The target is an H-type lectin domain-containing protein from Fusarium.

Target sequence: MEVNAKTYSQGHFEGTVWDTKHGSIGEVEAGKGVITRYADGRPTRFTFKTKFDRPPRLQITPLFIDPKSASKQFWIYHLAPSGDQAVDESGFYLKCYGETGLSIQSEYFATAIYTVGDD

Starting antibody Fv, with heavy (H:) and light (L:) chains each numbered sequentially: VH: QVQLQESGPGLVKPSETLSLTCTVSGFSISSYFLHWVRQAPGKGLEWLGVIDIMGDTFYNTPFTSRLTISVDTSKNQFSLKLSSVTAADTAVYYCARSDEGGLDHWGQGTLVTVSS VL: EIVLTQSPDFQSVTPKEKVTITCRASQSVGSRLHWYQQKPDQSPKLLIKHASTLESGIPSRFSGSGSGTDFTLTINSLEAEDAATYYCQQNYDFPKTFGQGTKLEIK

Computed backbone of the complex, before any changes:
Amino acid sequence: MEVNAKTYSQGHFEGTVWDTKHGSIGEVEAGKGVITRYADGRPTRFTFKTKFDRPPRLQITPLFIDPKSASKQFWIYHLAPSGDQAVDESGFYLKCYGETGLSIQSEYFATAIYTVGDD
Amino acid sequence: QVQLQESGPGLVKPSETLSLTCTVSGFSISSYFLHWVRQAPGKGLEWLGVIDIMGDTFYNTPFTSRLTISVDTSKNQFSLKLSSVTAADTAVYYCARSDEGGLDHWGQGTLVTVSS
Amino acid sequence: EIVLTQSPDFQSVTPKEKVTITCRASQSVGSRLHWYQQKPDQSPKLLIKHASTLESGIPSRFSGSGSGTDFTLTINSLEAEDAATYYCQQNYDFPKTFGQGTKLEIK
């Protein structure tokens, strides 16, 4: 299996998972965004540019660039509004707990493999 | 067995605070999202708010200044307080839970009447 | 706020017939739509979650379909105990909202 790039620019990557027998059998996306601690308890929505056929697997990496912010305590959960499922085919939710107004940079990597007949 | 049961006064005077408690059994309230929903007589369902597993709350827009949802994990209870009530707050009040889907378990409901 | 509009508001039906109820959202909710049944003087009961997933213990005559803005609840071969009010509800964004309800009665 191979990953073929469709798009790469400005810290964003979209690609296909490729198999010489079946062609495109999956999709990947890497991107970034900002997780915000909202006063009203709302989570942050990340929207994929890829249209996945099913909820992808996610890897999340929170990043601090500003050393002053690195001293703040926070927690990040995969948490949709009202406890619904956090990841769907068009995006996912992350919720930051901690001091109101915190902003945490985060990178993500989303992967889905769409097996056809050869699971 | 999973059970939720609302309790509290059935009659509240206008301008006072409506206070209800939901007592649960068969699950830990720290593991689920906990909701209040109401239904005025002959009307549809109205979602009031939620408290999450970490204690954060979100209240429906008309209620943001009047509604408080809180949890007492030691008693396996959560509660609703709605201040400054009027006749428009007369309804059956339900507590319910969710985890990764819809509201999968509901209490039986309790009618609260706001009247002089 | 996402508004859910159900159709019809009321329907009188004969047992064994197929019944469809629709729910239209004012903006896309993806698949984050749930259906509830409420019988007279009872609390609501979750029937279908995420547009099409049947909740455990719900009879297979119930099914759901749709995504985005248009959703359908179907009852194949209506039973007498299915006389109730049915609500759709979205979990895409706060505040959570319900449709206005569809009341089914038996002829």
């Amino acid at each position: 299996m191979e990953v073929n790039a469709k798009t790469y620019s400005q810290g964003h990557f979209e690609g296909t998972v490729w198999d010489t027998k079946h062609g495109s059998i999956g999709e990947v996306e890497a991107g970034k965004g900002v997780i915000t601690r909202y006063a009203d308890g709302r989570p942050t929505r990340f929207t994929f540019k890829t249209k996945f056929d099913r909820p992808p697997r996610l890897q999340i990496t929170p990043l601090f660039i500003d050393p002053k912010s690195a001293s703040k305590q926070f927690w990040i959960y995969h948490l949709a509004p009202s406890g619904d499922q956090a990841v769907d085919e068009s995006g996912f939710y992350l919720k930051c707990y901690g001091e109101t107004g915190l902003s945490i940079q985060s990178e993500y990597f989303a992967t889905a493999i769409y097996t056809v007949g050869d699971d | 067995q999973v059970q939720l049961q609302e309790s509290g006064p059935g009659l509240v005077k206008p301008s006072e605070t409506l206070s209800l408690t939901c007592t649960v059994s068969g699950f830990s309230i720290s593991s689920y999202f906990l909701h209040w929903v109401r239904q005025a007589p002959g009307k549809g369902l109205e979602w009031l708010g939620v408290i999450d597993i970490m204690g954060d709350t979100f209240y429906n827009t008309p209620f943001t200044s009047r509604l408080t949802i809180s949890v007492d994990t030691s008693k396996n209870q959560f509660s609703l307080k709605l201040s400054s009530v009027t006749a428009a707050d007369t309804a059956v009040y339900y507590c319910a839970r969710s985890d990764e889907g819809g509201l999968d378990h509901w209490g039986q409901g309790t009618l609260v009447t706001v009247s002089s | 706020e996402i508004v859910l509009t159900q159709s019809p508001d009321f329907q009188s039906v004969t047992p064994k017939e197929k019944v469809t109820i629709t729910c239209r959202a004012s903006q896309s909710v993806g698949s984050r739509l749930h259906w509830y049944q409420q019988k007279p003087d009872q609390s609501p009961k979750l029937l279908i979650k995420h547009a099409s997933t049947l909740e455990s213990g719900i009879p297979s005559r119930f099914s759901g379909s749709g995504s985005g803005t248009d959703f359908t609840l179907t009852i194949n071969s209506l039973e007498a105990e299915d006389a109730a009010t049915y609500y759709c509800q979205q979990n895409y964004d706060f505040p959570k909202t319900f449709g206005q309800g569809t009341k089914l009665e038996i002829k």

All structures and binding outcomes here come from computation, not experiment.

## Variant 1: H:D56

The first replacement is D to E at position H:56. The aspartate, in CDR-H2, forms salt bridges with target R37 and K95 and rests against K95 and Y97.

The variant scores level with the starting design, which remains the baseline. Glutamate keeps both salt bridges, suggesting that the site tolerates a longer acid.

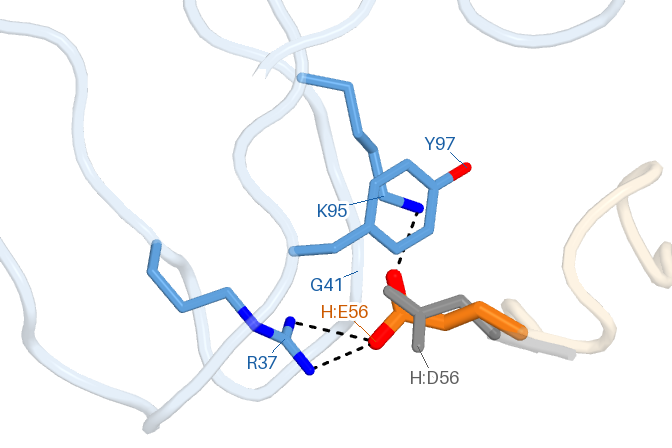
D (gray) to E (orange) at position H:56, with target R37, K95 and Y97 in blue. Dashes in these pictures mark polar contacts in a single prediction; the text follows the consensus of the predictions, so the two can differ.

## Variant 2: H:D56

D to R at position H:56 reverses the charge paired with target R37 and K95.

This is predicted to weaken binding greatly, and the baseline stands. The model cannot place the antibody reliably, probably because arginine turns attraction to these basic residues into repulsion.

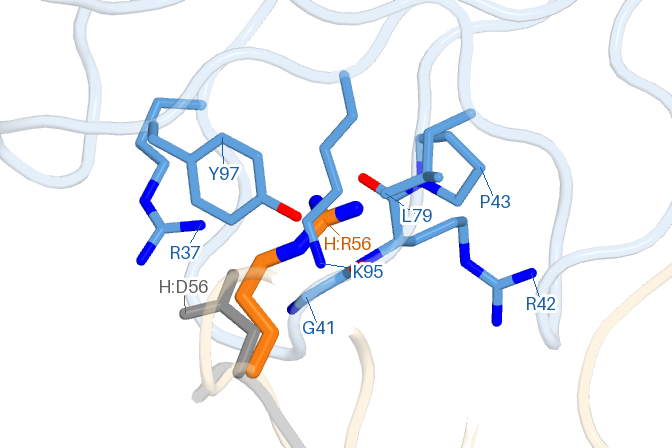
D to R at position H:56, overlaid on the baseline pose near target R37, K95 and Y97.

## Variant 3: H:T57 and L:H50

T to K at position H:57 accompanies H to A at position L:50. The threonine only grazes target D40 and G41, while the CDR-L2 histidine hydrogen-bonds to target D84.

The pair scores far below the baseline and is dropped. No dependable complex emerges. Losing the hydrogen bond may matter, as may adding lysine near a basic patch, but the effects cannot be separated.

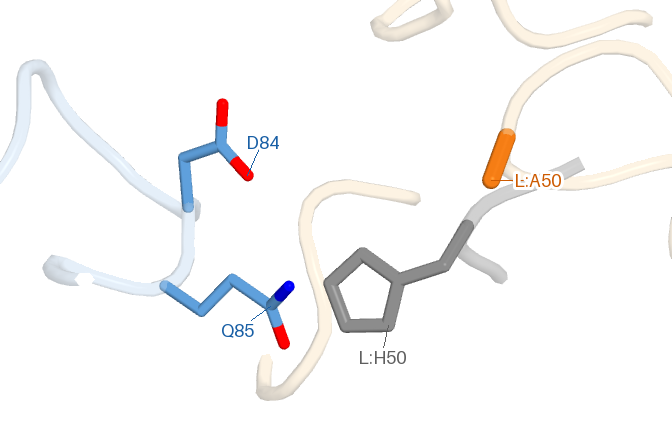
H to A at position L:50, with target D84 and Q85.

## Variant 4: L:H34

H to V at position L:34 changes a CDR-L1 residue that also hydrogen-bonds to target D84.

The variant is superior by the score and becomes the baseline. Valine makes no lasting target contact. L:N91 loses its own bond to target D84 and now touches target S82, while H:H35 loses contact with that serine. The smaller side chain may let its neighbors settle differently, though the contacts do not explain the gain.

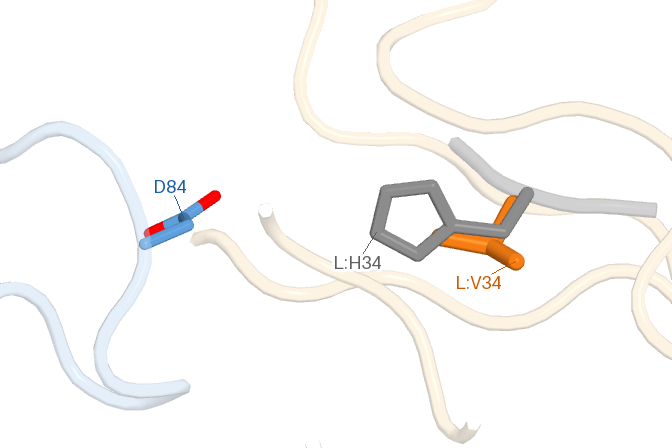
H to V at position L:34, with target D84.

## Variant 5: H:S98

S to G at position H:98 removes a CDR-H3 hydroxyl that bonds to the backbone of target S82.

Predicted binding is essentially unchanged, so serine stays. Glycine has no stable contact, but the H:G101 backbone gains a hydrogen bond to target D84, and L:R32 gains one to target S82. Meanwhile, L:R32 loses its salt bridge to target D84, and L:K96 no longer rests on target S82. These shifts may roughly cancel.

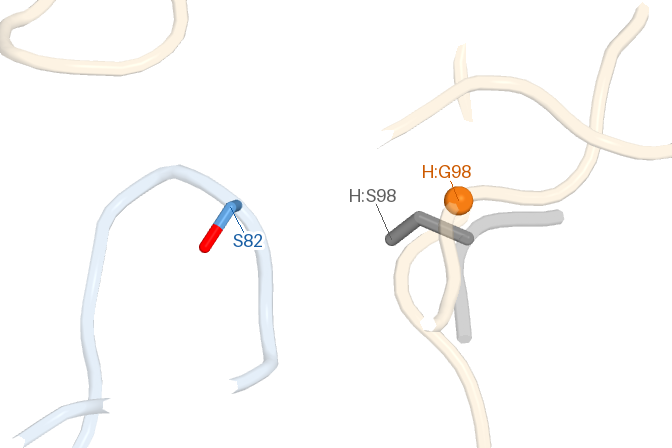
S to G at position H:98, with target S82.

## Variant 6: L:Y92

In CDR-L3, the replacement is Y to R at position L:92. The tyrosine lies against target R45, and its backbone hydrogen-bonds to target Y93.

By the model, this variant is less likely to bind, and it is set aside. Arginine keeps both contacts but brings a positive charge close to target R45, a plausible penalty. L:F94 also loses a backbone hydrogen bond to target R42.

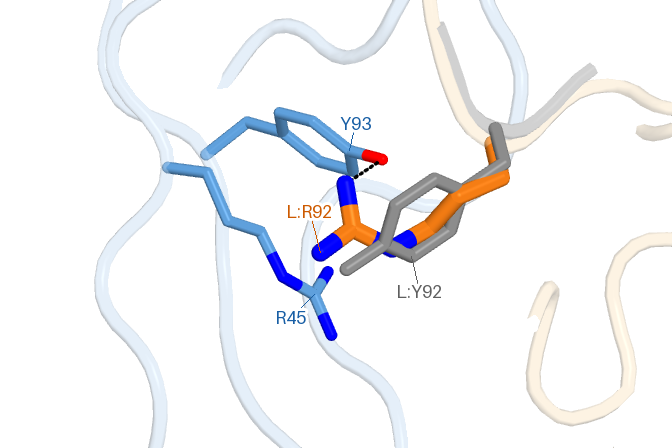
Y to R at position L:92, with target R45 and Y93.

## Variant 7: L:R32

Next is R to M at position L:32, in CDR-L1. On the target, this arginine forms salt bridges with D84 and D88, bonds to the Q85 backbone and leans on Y93, while sitting close to the like-charged R45.

The result is far inferior by the score, so arginine stays. The bound arrangement is uncertain. Methionine is long and flexible but neutral, so the loss of charge pairing is a likely cause.

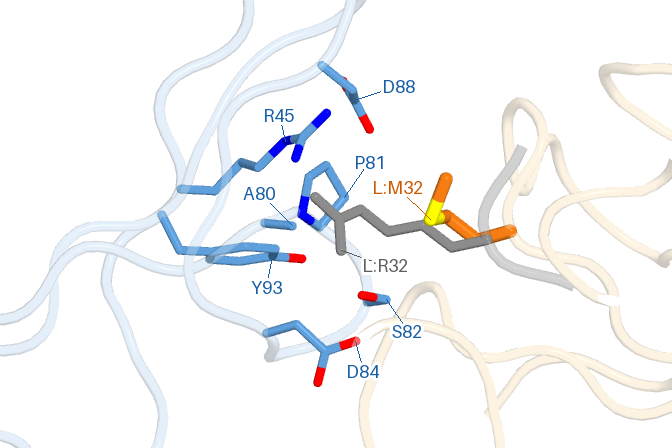
R to M at position L:32, with target R45, D84, D88 and Y93.

## Variant 8: L:R32

R to Y at position L:32 puts a polar aromatic ring in place of the arginine bridging target D84 and D88.

Predicted binding weakens sharply, and the baseline is kept. The model finds no convincing placement. A hydroxyl can donate a hydrogen bond, but apparently cannot stand in for a positive charge here.

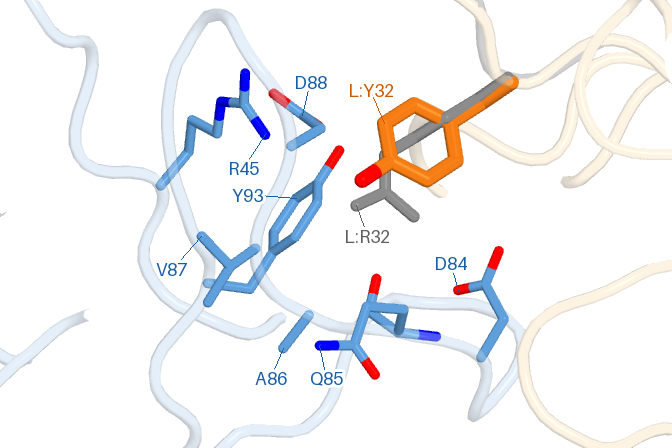
R to Y at position L:32, overlaid on the baseline pose near target D84, Q85, D88 and Y93.

## Variant 9: H:M54 and H:E100

This variant combines M to R at position H:54 with E to K at position H:100. The CDR-H2 methionine rests on target Y97, and the CDR-H3 glutamate only brushes target D84.

Together they are predicted to strengthen binding, and both join L:V34 in the baseline. H:R54 still lies against target Y97, and H:K100 remains at the fringe of target D84. New hydrogen bonds link the H:G101 backbone to target D84 and L:R32 to target S82. L:R32 loses its salt bridge to target D84, and packing loosens between H:D56 and target K95 and between L:K96 and target S82.

Lysine may suit the acidic target loop better than glutamate, and arginine often sits well against aromatic rings. Neither replacement is tested alone, so neither can take the credit.

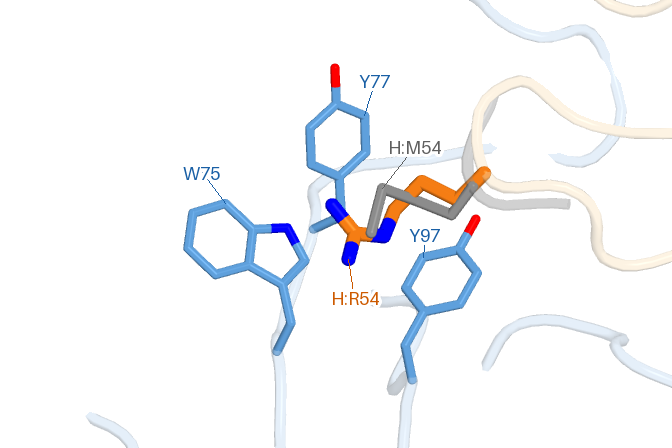
M to R at position H:54, with target W75, Y77 and Y97.

## Variant 10: H:D52

D to E at position H:52 lengthens a CDR-H2 acid that forms a salt bridge with target K95 and both touches and hydrogen-bonds to target Y97.

The score hardly moves, and aspartate is retained. Glutamate preserves all these contacts, with small shifts elsewhere, so there seems to be room for the extra length.

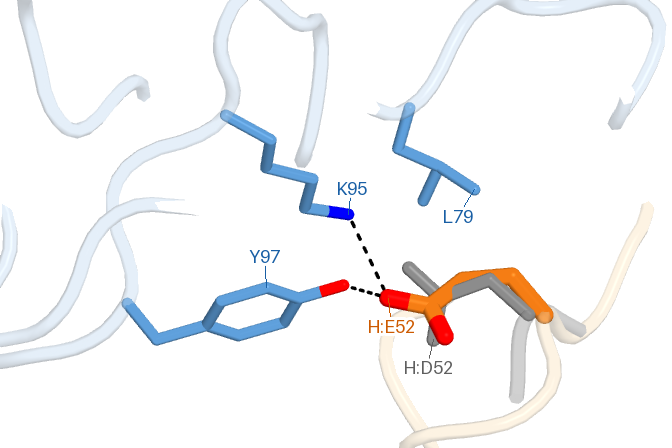
D to E at position H:52, with target L79, K95 and Y97.

## Variant 11: L:R32

The replacement here is R to F at position L:32. In the current baseline, the arginine pairs with target D88, bonds to target S82 and the Q85 backbone, and touches target Y93.

Phenylalanine scores far below the baseline and is not kept. It yields no trustworthy complex. As with methionine and tyrosine, bulk seems unable to make up for arginine's charge and hydrogen bonds.

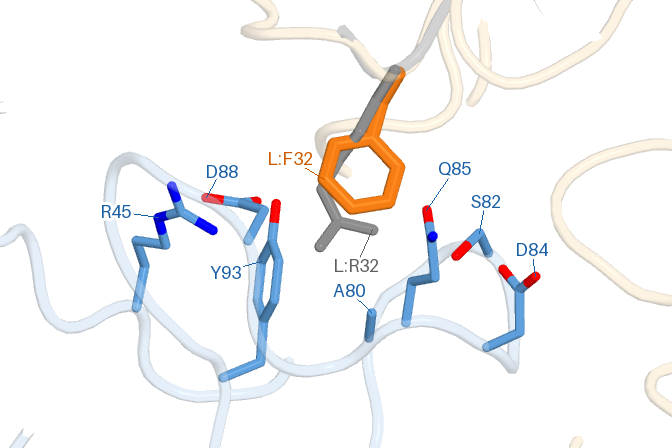
R to F at position L:32, overlaid on the baseline pose near target S82, Q85, D88 and Y93.

## Variant 12: H:D52 and H:F58

D to N at position H:52 comes with F to V at position H:58. The aspartate engages target K95 and Y97, while the CDR-H2 phenylalanine lies against target D40 and R42.

The model rates this variant much less likely to bind, leaving the baseline in place. Its contacts cannot be read with confidence. Neutralizing the acid, removing the ring or both could be responsible.

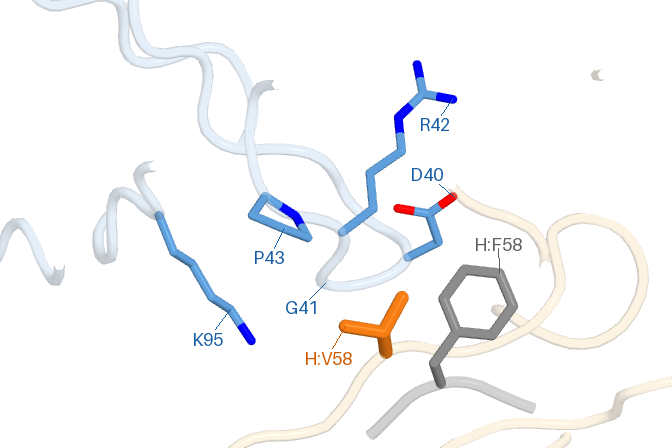
F to V at position H:58, with target D40, G41 and R42.

## Variant 13: L:F94

F to Y at position L:94 adds a hydroxyl to a CDR-L3 ring nestled against target R42, P43 and P81. The residue's backbone also bonds to target R42.

The variant scores above the baseline and takes its place. Tyrosine keeps those contacts, reaches target G41 and hydrogen-bonds to the backbone of target S82. Elsewhere, H:T57 gains a backbone bond with target G41 and H:D56 meets target D40, while H:D52 loses its salt bridge and H:F33 leaves target P81. The benefit probably comes from adding a polar contact without giving up the ring's fit.

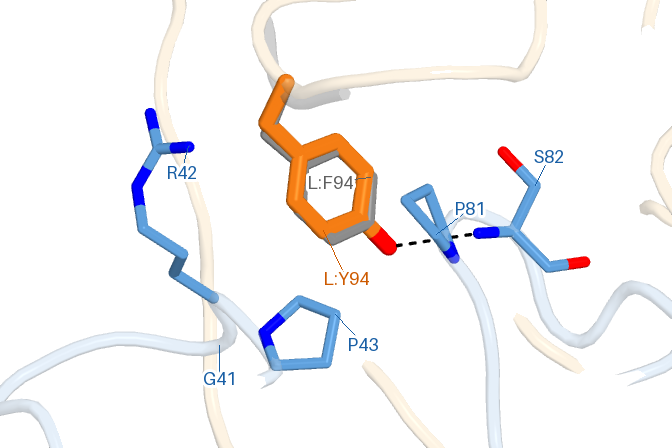
F to Y at position L:94, with target G41, R42, P43, P81 and S82.

## Variant 14: H:S98 and H:G101

S to E at position H:98 is paired with G to R at position H:101, both in CDR-H3. The serine bonds to the backbone of target S82, and the glycine skims target S82, G83 and D84.

By the score, the pair is greatly inferior, and it is discarded. No reliable binding mode is found. Either large, charged side chain could crowd this closely approaching target loop.

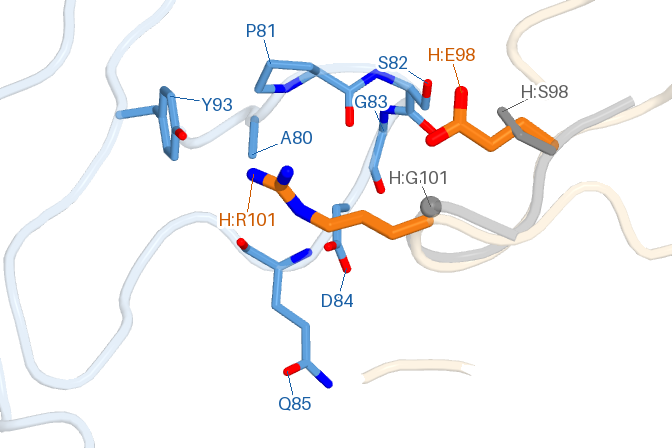
S to E at position H:98 and G to R at position H:101, overlaid on the baseline pose near target S82, G83 and D84.

## Variant 15: H:F58

F to H at position H:58 exchanges the ring resting on target D40 and R42 for a smaller, more polar one.

The replacement is predicted to weaken binding severely, so phenylalanine stays. The antibody's placement becomes uncertain. The site appears to need a broad nonpolar face, which would also fit the result of the earlier pair containing valine.

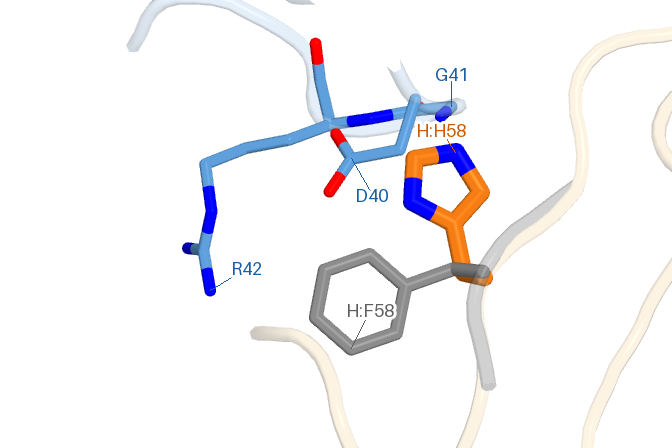
F to H at position H:58, overlaid on the baseline pose near target D40, G41 and R42.

## The resulting design

Variant 13 is the best overall and scores far above the start. It carries L:V34, H:R54, H:K100 and L:Y94, and its interface is modelled with confidence.

Final sequence: VH: QVQLQESGPGLVKPSETLSLTCTVSGFSISSYFLHWVRQAPGKGLEWLGVIDIRGDTFYNTPFTSRLTISVDTSKNQFSLKLSSVTAADTAVYYCARSDKGGLDHWGQGTLVTVSS VL: EIVLTQSPDFQSVTPKEKVTITCRASQSVGSRLVWYQQKPDQSPKLLIKHASTLESGIPSRFSGSGSGTDFTLTINSLEAEDAATYYCQQNYDYPKTFGQGTKLEIK

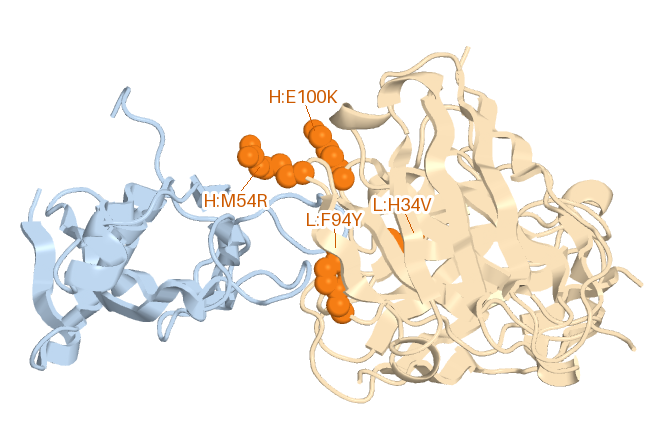
The final complex, with the target pale blue, the binder pale orange and side chains that differ from the start as orange spheres.

## What the target wants

The predictions favor matching two oppositely charged target patches. The acidic loop bearing D84 and D88 calls for arginine at L:32. The basic patch at target R37 and K95 suits an acid at H:56, and aspartate and glutamate score alike both there and at nearby H:52.

Aromatic residues supply much of the remaining fit: H:F58 against target D40 and R42, L:Y92 against target R45, and L:Y94 against target P43 and P81, with a hydrogen bond to the S82 backbone. The model also prefers valine to histidine at L:34, and favors H:R54, beside target Y77 and Y97, together with H:K100.

The predictions argue against neutral side chains at L:32, arginine at H:56 or L:92, and a smaller polar ring at H:58. On the weaker evidence of paired replacements, they also favor keeping L:H50 and avoiding bulky, charged residues at H:98 and H:101.